A hydrophobic pocket with an aspartate at its edge poses an awkward chemical problem: a binder has to cover greasy surface without stranding polar groups away from water. This site on a peptidyl-prolyl cis-trans isomerase from Rhodothermales presented that problem to a nanobody. The structures and binding changes described here are a computational model's predictions, and none was observed in an experiment.

Target sequence: MRKSLFLLPLLLLFAACDATDSDVASANSTVTVNYTGTLEDGTVFDQAQGATFNLAQTIPGFRDGVAGMRIGEQRTFVVPPEQGYGAQGVPGTIPPNATLTFEVELVDVL

Starting nanobody: EVQLVESGGGVVQPGGSLRLSCVASRIDVSNRAVAWYRQTPGNQRDWLATINPYGNTYYADSVKGRFTVSRDNAKNTVYLQMNSLRPEDTALYYCRDILLGYWGQGTLVTVSS

Here is the predicted structure of the unmutated complex.
Amino acid sequence: MRKSLFLLPLLLLFAACDATDSDVASANSTVTVNYTGTLEDGTVFDQAQGATFNLAQTIPGFRDGVAGMRIGEQRTFVVPPEQGYGAQGVPGTIPPNATLTFEVELVDVL
Amino acid sequence: EVQLVESGGGVVQPGGSLRLSCVASRIDVSNRAVAWYRQTPGNQRDWLATINPYGNTYYADSVKGRFTVSRDNAKNTVYLQMNSLRPEDTALYYCRDILLGYWGQGTLVTVSS
């Protein structure tokens, strides 16, 4: 038995047989994610492990940044203020006109 | 879907206290930023308080010393304890997870004699 070949062929076979769209998040998907949101100065303003929510309920920049990700994918994307918290920000947490950086791992699409 | 639902509003006399609740469903509020706002007729929503992912709290000057935000992870609930209430605190109160782009229905607080 070739143990390295056993692992590789098994993973490839399952990936080749699965429907590709079921593993891809859309803007309306309910997803489970791990993520960190940071300000331009590197300050973490939000983070979660295993958070489940519908992307349509999130700020536009997060929704659009996660849409199109596959399960297991990690993605870093930048959210301009008009797709985030705008000129008002969230006092104490998000300054006015903040550009945000999100690092997201897509754990599941439900 | 995900919801944060405000409750605990009511009518109180000046100097009174209320505790508002923000109960989350289908999202875990532990280690998340949640903020409280209020809105009076004809005005935009005003930020009042935030509890950040690490449990640190921030307050608008207008409520500092009178309002306290806290979180009970076992109940998946964020609270706003409001003490020494004044007529100008009369408003519709909202909680919001900062990542979510929706506002709930809010809970009405009326401070009058």
């Amino acid at each position: 038995m070739r143990k390295s070949l056993f692992l590789l062929p098994l993973l490839l076979l399952f990936a080749a047989c699965d429907a590709t769209d079921s593993d891809v998040a859309s803007a309306n998907s309910t997803v489970t994610v791990n993520y960190t949101g940071t300000l331009e100065d590197g300050t973490v303003f939000d983070q979660a492990q295993g958070a489940t929510f519908n992307l349509a309920q999130t700020i536009p920049g997060f929704r659009d940044g996660v849409a199109g990700m596959r399960i297991g994918e990690q993605r870093t994307f930048v959210v301009p203020p008009e797709q985030g918290y705008g000129a008002q920000g969230v006092p104490g947490t998000i300054p006015p006109n903040a550009t945000l950086t999100f690092e997201v791992e897509l754990v599941d699409v439900l | 879907e995900v919801q944060l639902v405000e409750s605990g509003g009511g009518v109180v006399q000046p100097g009174g206290s209320l505790r508002l609740s923000c109960v989350a469903s289908r999202i875990d509020v532990s280690n998340r930023a949640v903020a409280w706002y209020r809105q009076t007729p004809g005005n935009q929503r005003d930020w009042l308080a935030t509890i950040n992912p690490y449990g640190n709290t921030y307050y608008a000057d207008s409520v500092k010393g009178r309002f306290t935000v806290s979180r009970d992870n076992a109940k998946n609930t964020v609270y706003l304890q409001m003490n020494s209430l004044r007529p100008e605190d009369t408003a519709l109160y909202y909680c919001r997870d900062i990542l979510l782009g929706y506002w709930g229905q809010g809970t009405l607080v009326t401070v009058s004699s």

Residues are numbered sequentially along each chain, with no antibody numbering scheme. At the start, the binder's CDR3 loop placed Leu99 among the target's Tyr35, Phe53, Thr58, Ile59, Phe62 and Phe102. Arg32 in CDR1 reached target Tyr35 and Asp46, while Pro53 in CDR2 lay along the target strand from Phe45 to Gln47. A script chose the mutations and built each candidate on the current lead, the best design up to that point.

The first candidate combined A35P, I98Q and L99I, and predicted affinity fell sharply. Binder Pro35 gained contact with target Val90, but Gln98 lost the packing that isoleucine had made against target Phe45 and Tyr85. Ile99 kept its backbone hydrogen bond to target Ile59 while ceasing to pack against it. Poorer hydrophobic fit was a plausible cause, though proline could also have strained the nanobody's fold.

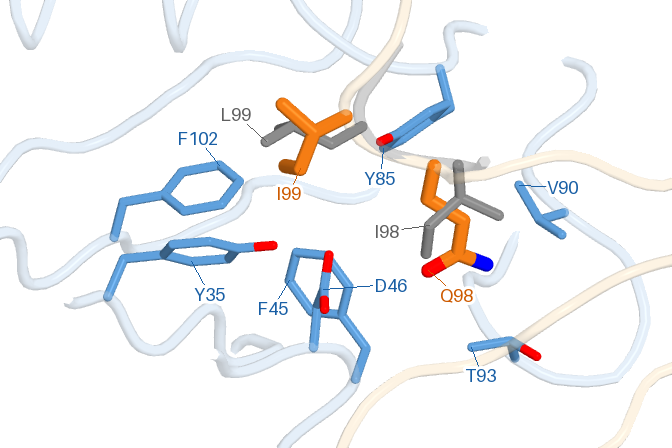
L99I and I98Q near target Tyr35, Phe45 and Tyr85, with old side chains gray, new ones orange and target residues blue. In every panel, a dashed line is a polar contact in that particular model; some don't hold up in repeat predictions, and the text doesn't count them.

With P53Y and Y54G in CDR2, predicted affinity rose substantially. Tyr53 kept proline's contacts with target Phe45, Asp46 and Gln47 and extended them to Val44, while Gly54 gave up only glancing contacts. The broad aromatic ring probably covered the strand better, perhaps helped by a flexible glycine next door. This candidate became the current lead.

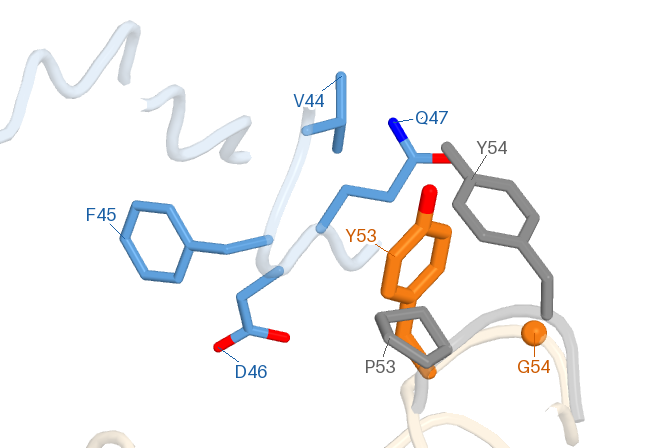
P53Y and Y54G beside target Val44, Phe45, Asp46 and Gln47.

I27F, Y53W and I98L together brought a large fall in predicted affinity. Trp53 retained the strand contacts and added a hydrogen bond to the backbone of target Val44, Leu98 added packing against target Tyr85 and Thr93, and binder Phe27 stayed peripheral. Binder Leu100 lost contact with target Thr58, but the contacts did not explain so large a drop.

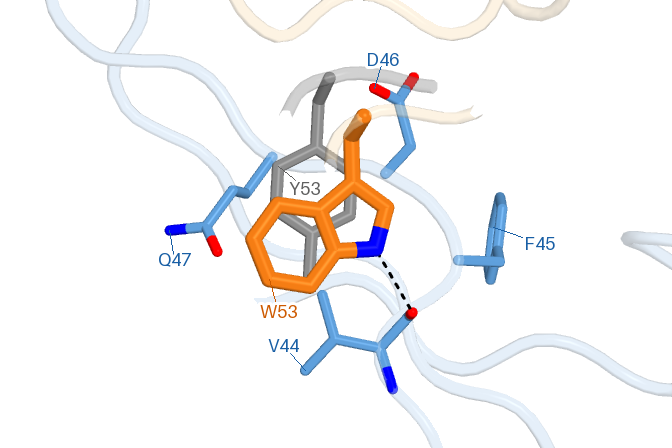
Y53W along the target strand from Val44 to Gln47.

Next came R32K, I98L and G101D, and predicted affinity fell. Lys32 kept the hydrogen bond to target Tyr35 and formed a salt bridge with Asp46, Leu98 packed more widely, and Asp101 preserved the backbone bond to target Gln57. However, binder Asp97 now sat near target Asp46, and Leu99 lost contact with target Thr58. Repulsion between the acids may have offset the gains.

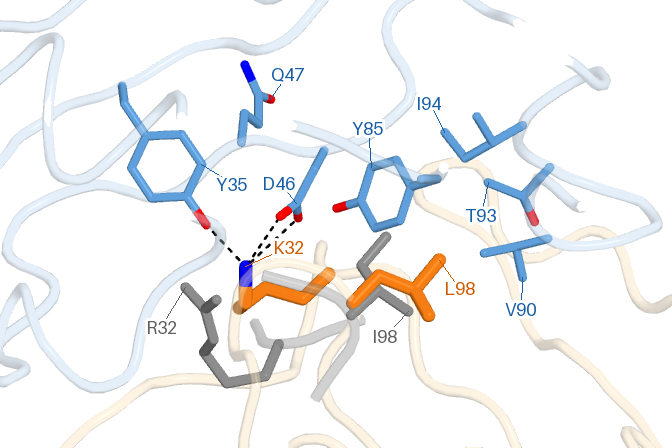
I98L and R32K with target Tyr35, Asp46, Tyr85 and Val90.

Pairing I98D with Y102L sent predicted affinity steeply down. The model could not place this binder reliably, so its new contacts were unknown. Ile98 had rested against target Val90, and a carboxylate would probably be costly to bury there. Binder Tyr102 had only grazed target Gln57.

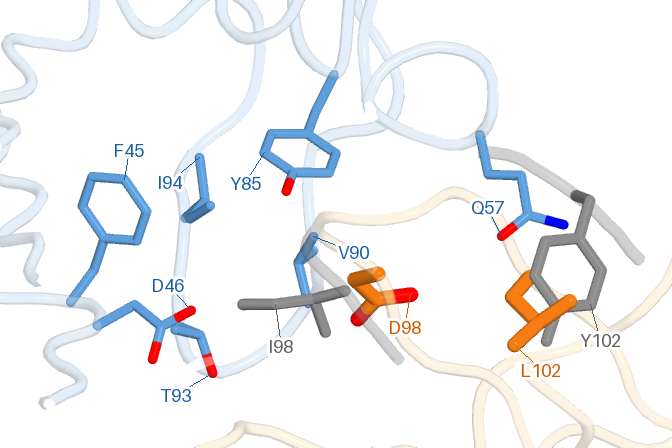
I98D and Y102L with target Gln57, Tyr85 and Val90.

L99T and L100F, neighbors in CDR3, lowered predicted affinity greatly. Thr99 left most of the pocket, touching target Tyr35 and hydrogen bonding to Asp46. Phe100 took over much of Leu99's role, including the backbone bond to target Ile59. The loop appeared to have slipped by a residue, and binder Val2 and Gly101 both lost their hydrogen bonds to target Gln57.

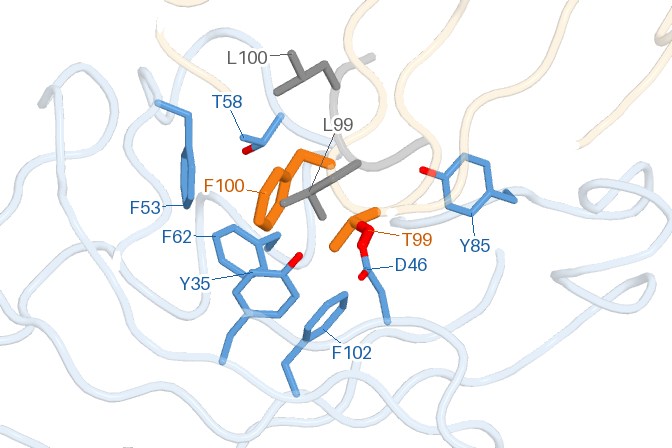
L99T and L100F among target Tyr35, Asp46, Phe53 and Phe62.

For T50A with L99N, predicted affinity dropped a long way, and no dependable binding arrangement emerged. Binder Thr50 had been marginal to the interface, whereas Leu99 had occupied the pocket. Asparagine's polar amide, poorly suited to aromatic walls, was the likelier culprit.

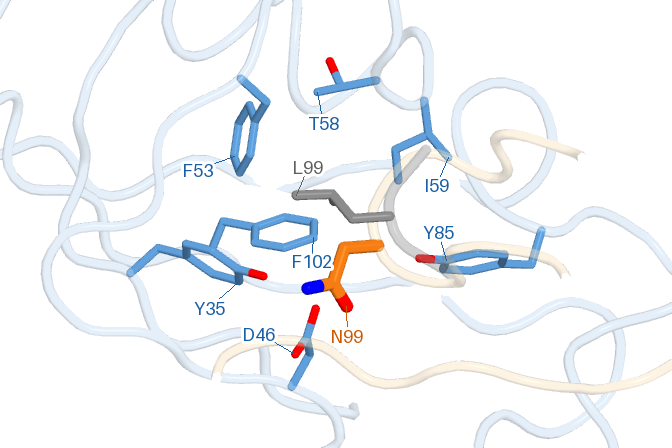
L99N laid onto the earlier design's pose, near target Tyr35, Phe53 and Ile59.

The candidate carrying R32M and Y102N showed a steep fall in predicted affinity. Methionine could not reproduce arginine's hydrogen bond to target Tyr35 and found no lasting partner. Asn102 packed against target Gln57, but binder Tyr53 lost target Phe45 and Leu100 lost target Thr58. Arg32 may therefore have helped seat the wider interface.

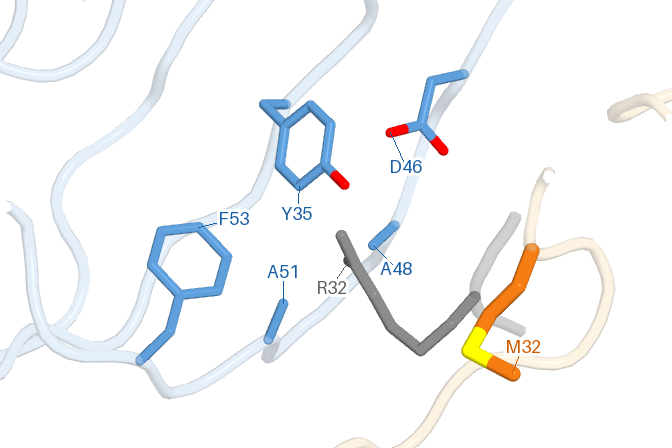
R32M near target Tyr35, Asp46 and Phe53.

When R26Y was combined with L99Y, predicted affinity fell heavily. Tyr26 lost a faint contact with target Thr52, and Tyr99 traded leucine's pocket contacts for target Phe45, Asp46 and Thr93. The binder shifted, taking its Tyr53 off target Val44 and Phe45. Tyrosine was probably too bulky or too polar to sit where leucine had.

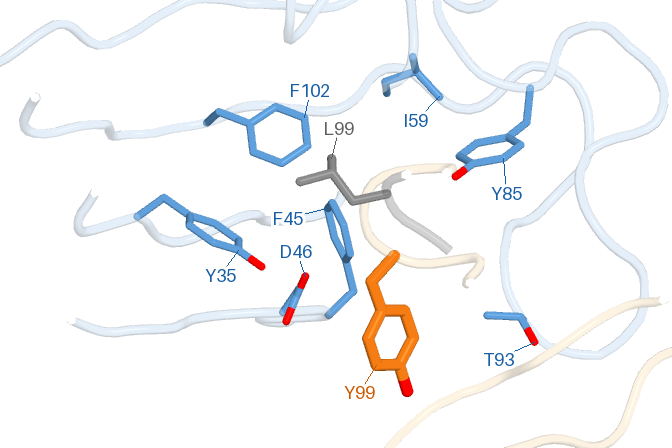
L99Y with target Tyr35, Phe45, Asp46 and Thr93.

N31G and I98L raised predicted affinity, and both entered the current lead. The contacts offered little explanation. Gly31 brushed target Gln47 as asparagine had, and Leu98 kept isoleucine's backbone hydrogen bond to target Tyr85 and its packing against Val90. Glycine's flexibility, or leucine's branching farther from the backbone, may have eased a loop into place.

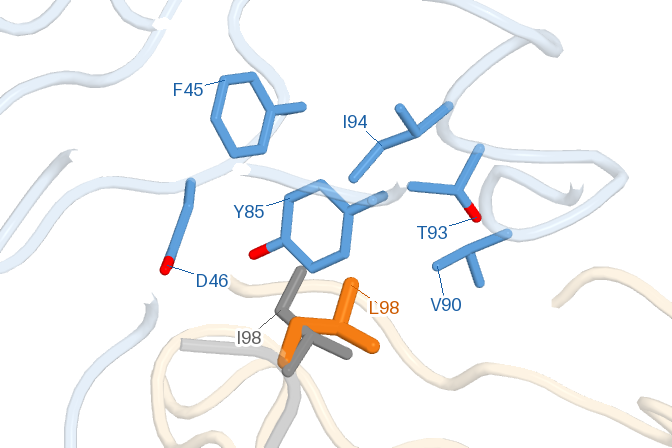
I98L beside target Tyr85, Val90 and Thr93.

After Y53Q and Y58I, predicted affinity was much lower. Ile58 still touched target Gly92, but Gln53 only skimmed the strand that tyrosine had covered, and binder Leu100 lost target Phe53 and Thr58. A salt bridge from binder Arg32 to target Asp46 did not compensate. Glutamine's flexible chain seemed a poor substitute for a flat ring.

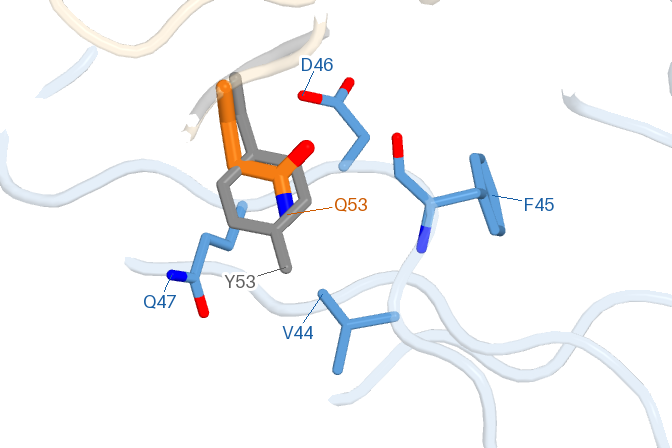
Y53Q beside target Val44, Phe45, Asp46 and Gln47.

The combination of G31A, A33N and Y102F lifted predicted affinity and became the current lead. Where Ala33 had hardly reached target Asp46, Asn33 hydrogen bonded to the backbone of target Phe45. Binder Phe102 settled against target Gln57, which tyrosine had only grazed, and Ala31 remained peripheral. Either strengthened contact could have contributed.

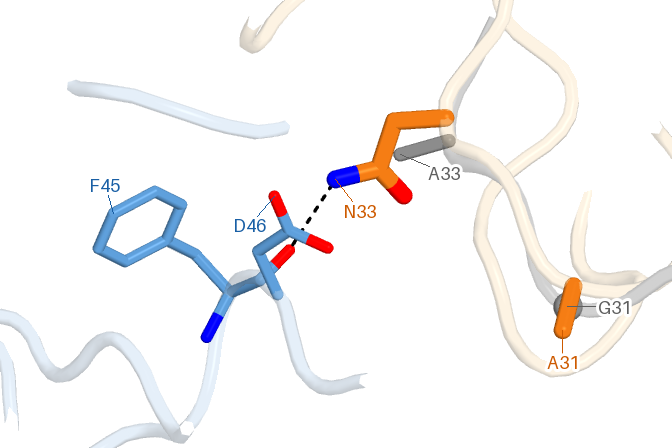
A33N and G31A near target Phe45 and Asp46.

Y53A and Y58A made predicted affinity fall. Binder Tyr53 had been covering the target strand, by now with a hydrogen bond to the Val44 backbone, and Tyr58 had rested on target Gly92. Neither alanine held a steady contact, presumably because a methyl group could not span the gap.

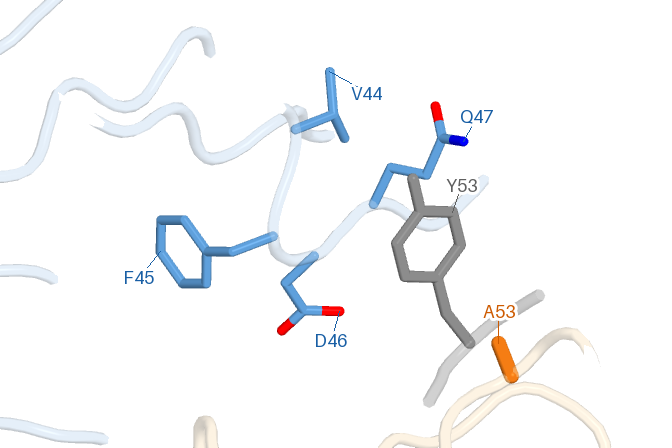
Y53A opposite target residues Val44 to Gln47.

With Y53A and L98I, the fall in predicted affinity was large. Ala53 again lost the strand, while Ile98 kept leucine's contacts and even added packing against target Tyr85. The steeper drop than in the previous candidate hinted at a preference for leucine in this setting, though the contacts did not show why.

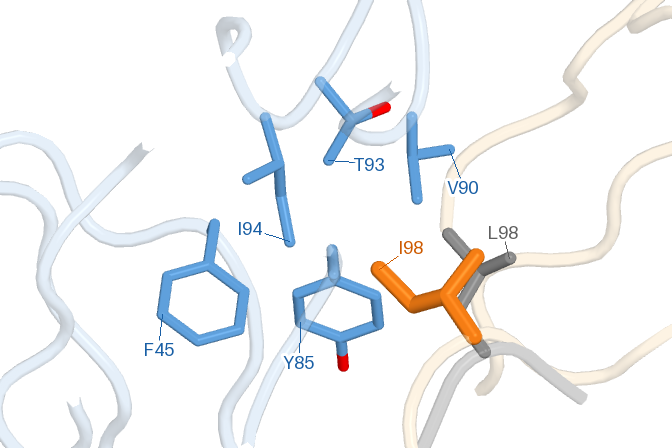
L98I near target Phe45, Tyr85 and Val90.

R32K alongside T50P cut predicted affinity severely. Lys32 again bonded to target Tyr35 and Asp46, and again binder Asp97 approached that target acid. Pro50 lost threonine's faint contacts, and binder Tyr53 stopped packing against target Phe45 and Asp46. Proline may have distorted CDR2, so lysine could not be assigned the whole loss.

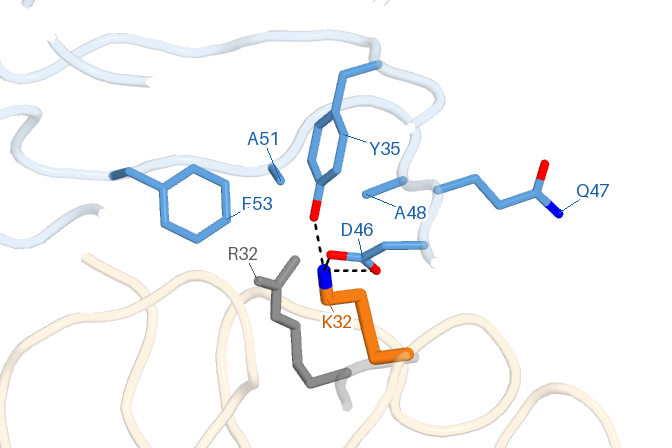
R32K with target Tyr35, Asp46 and Gln47.

R32L and Y53E produced a deep drop in predicted affinity. Leu32 lost the hydrogen bond to target Tyr35, and Glu53 retained only a light touch on target Gln47. Removing a positive charge and adding a negative one probably suited the surroundings of target Asp46 badly, especially as binder Asp97 also drew close.

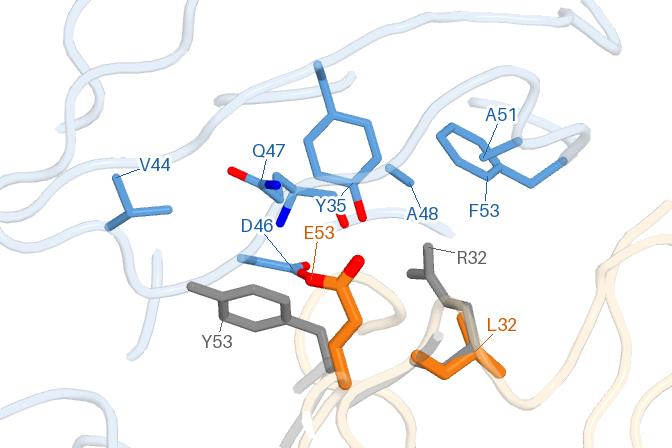
Y53E and R32L near target Tyr35, Val44, Asp46 and Gln47.

Under Y53A and F102Y, predicted affinity declined. Binder Tyr102 packed against target Gln57 just as phenylalanine had, whereas Ala53 made no lasting contact. That pointed to the missing ring at position 53 as the main cost.

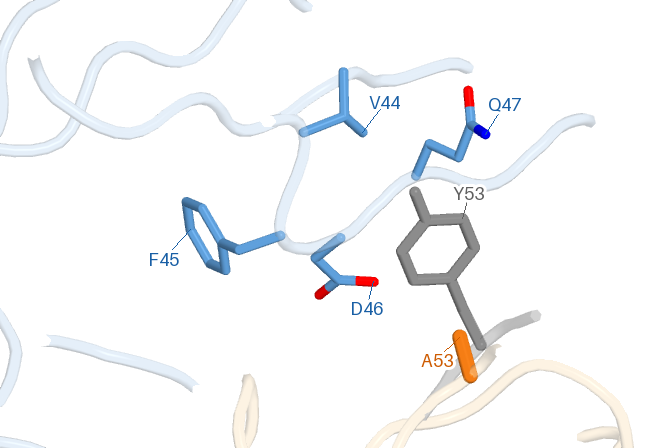
Y53A with target Val44, Phe45, Asp46 and Gln47.

A candidate with Y58L, R96Y and L99I saw predicted affinity fall sharply. Leu58 lost target Gly92, and Tyr96 remained at the margin. Ile99 again stopped packing against target Ile59, and binder Gly101 lost its backbone bond to target Gln57. The repeated packing loss suggested that the pocket was sensitive to side-chain branching, although L99I was never tried alone.

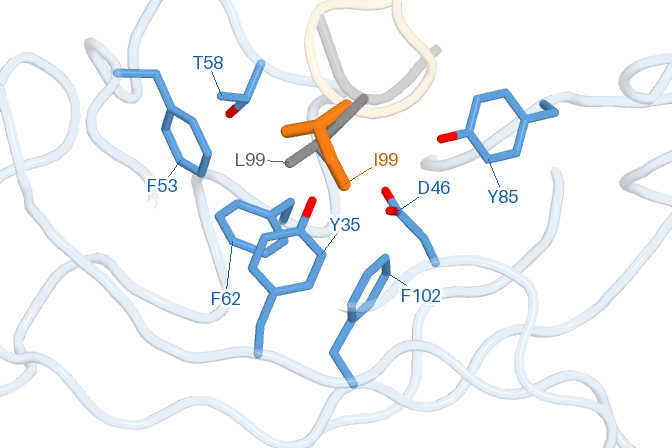
L99I among target Tyr35, Phe53, Phe62 and Phe102.

The best design overall was the lead produced by G31A, A33N and Y102F. Relative to the start it carried N31A, A33N, P53Y, Y54G, I98L and Y102F, and its predicted affinity was far higher, with a confidently modelled interface.

Final nanobody: EVQLVESGGGVVQPGGSLRLSCVASRIDVSARNVAWYRQTPGNQRDWLATINYGGNTYYADSVKGRFTVSRDNAKNTVYLQMNSLRPEDTALYYCRDLLLGFWGQGTLVTVSS

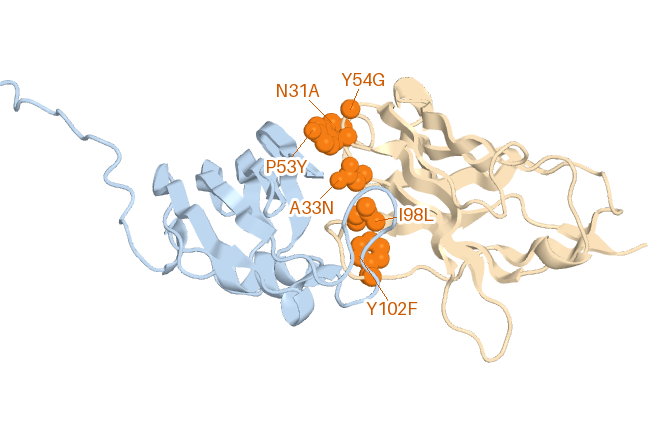
The whole final complex, with the target pale blue, the binder pale orange and side chains that differ from the start as orange spheres.

The predictions favored a binder anchored by Leu99 in the aromatic pocket, with backbone hydrogen bonds from positions 98, 99 and 101 to target Tyr85, Ile59 and Gln57, respectively. Around that anchor they favored hydrophobic side chains: leucine at binder positions 98 and 100 and, more tentatively, phenylalanine at 102. They also favored Tyr53, followed by glycine, lying along the target's Val44 to Gln47 strand, and Tyr58 against target Gly92. The preferred polar partners were Arg32 for target Tyr35 and Asn33 for the backbone of target Phe45.

Candidates fared worse in the model when they replaced binder Leu99 or Arg32, swapped Tyr53 for something smaller or for tryptophan, or put a polar side chain at 98. Bringing negative charge toward target Asp46 also looked unfavorable, and a salt bridge to it was no guarantee of a predicted gain. Because the mutations always came in groups, each single-residue preference remained an inference.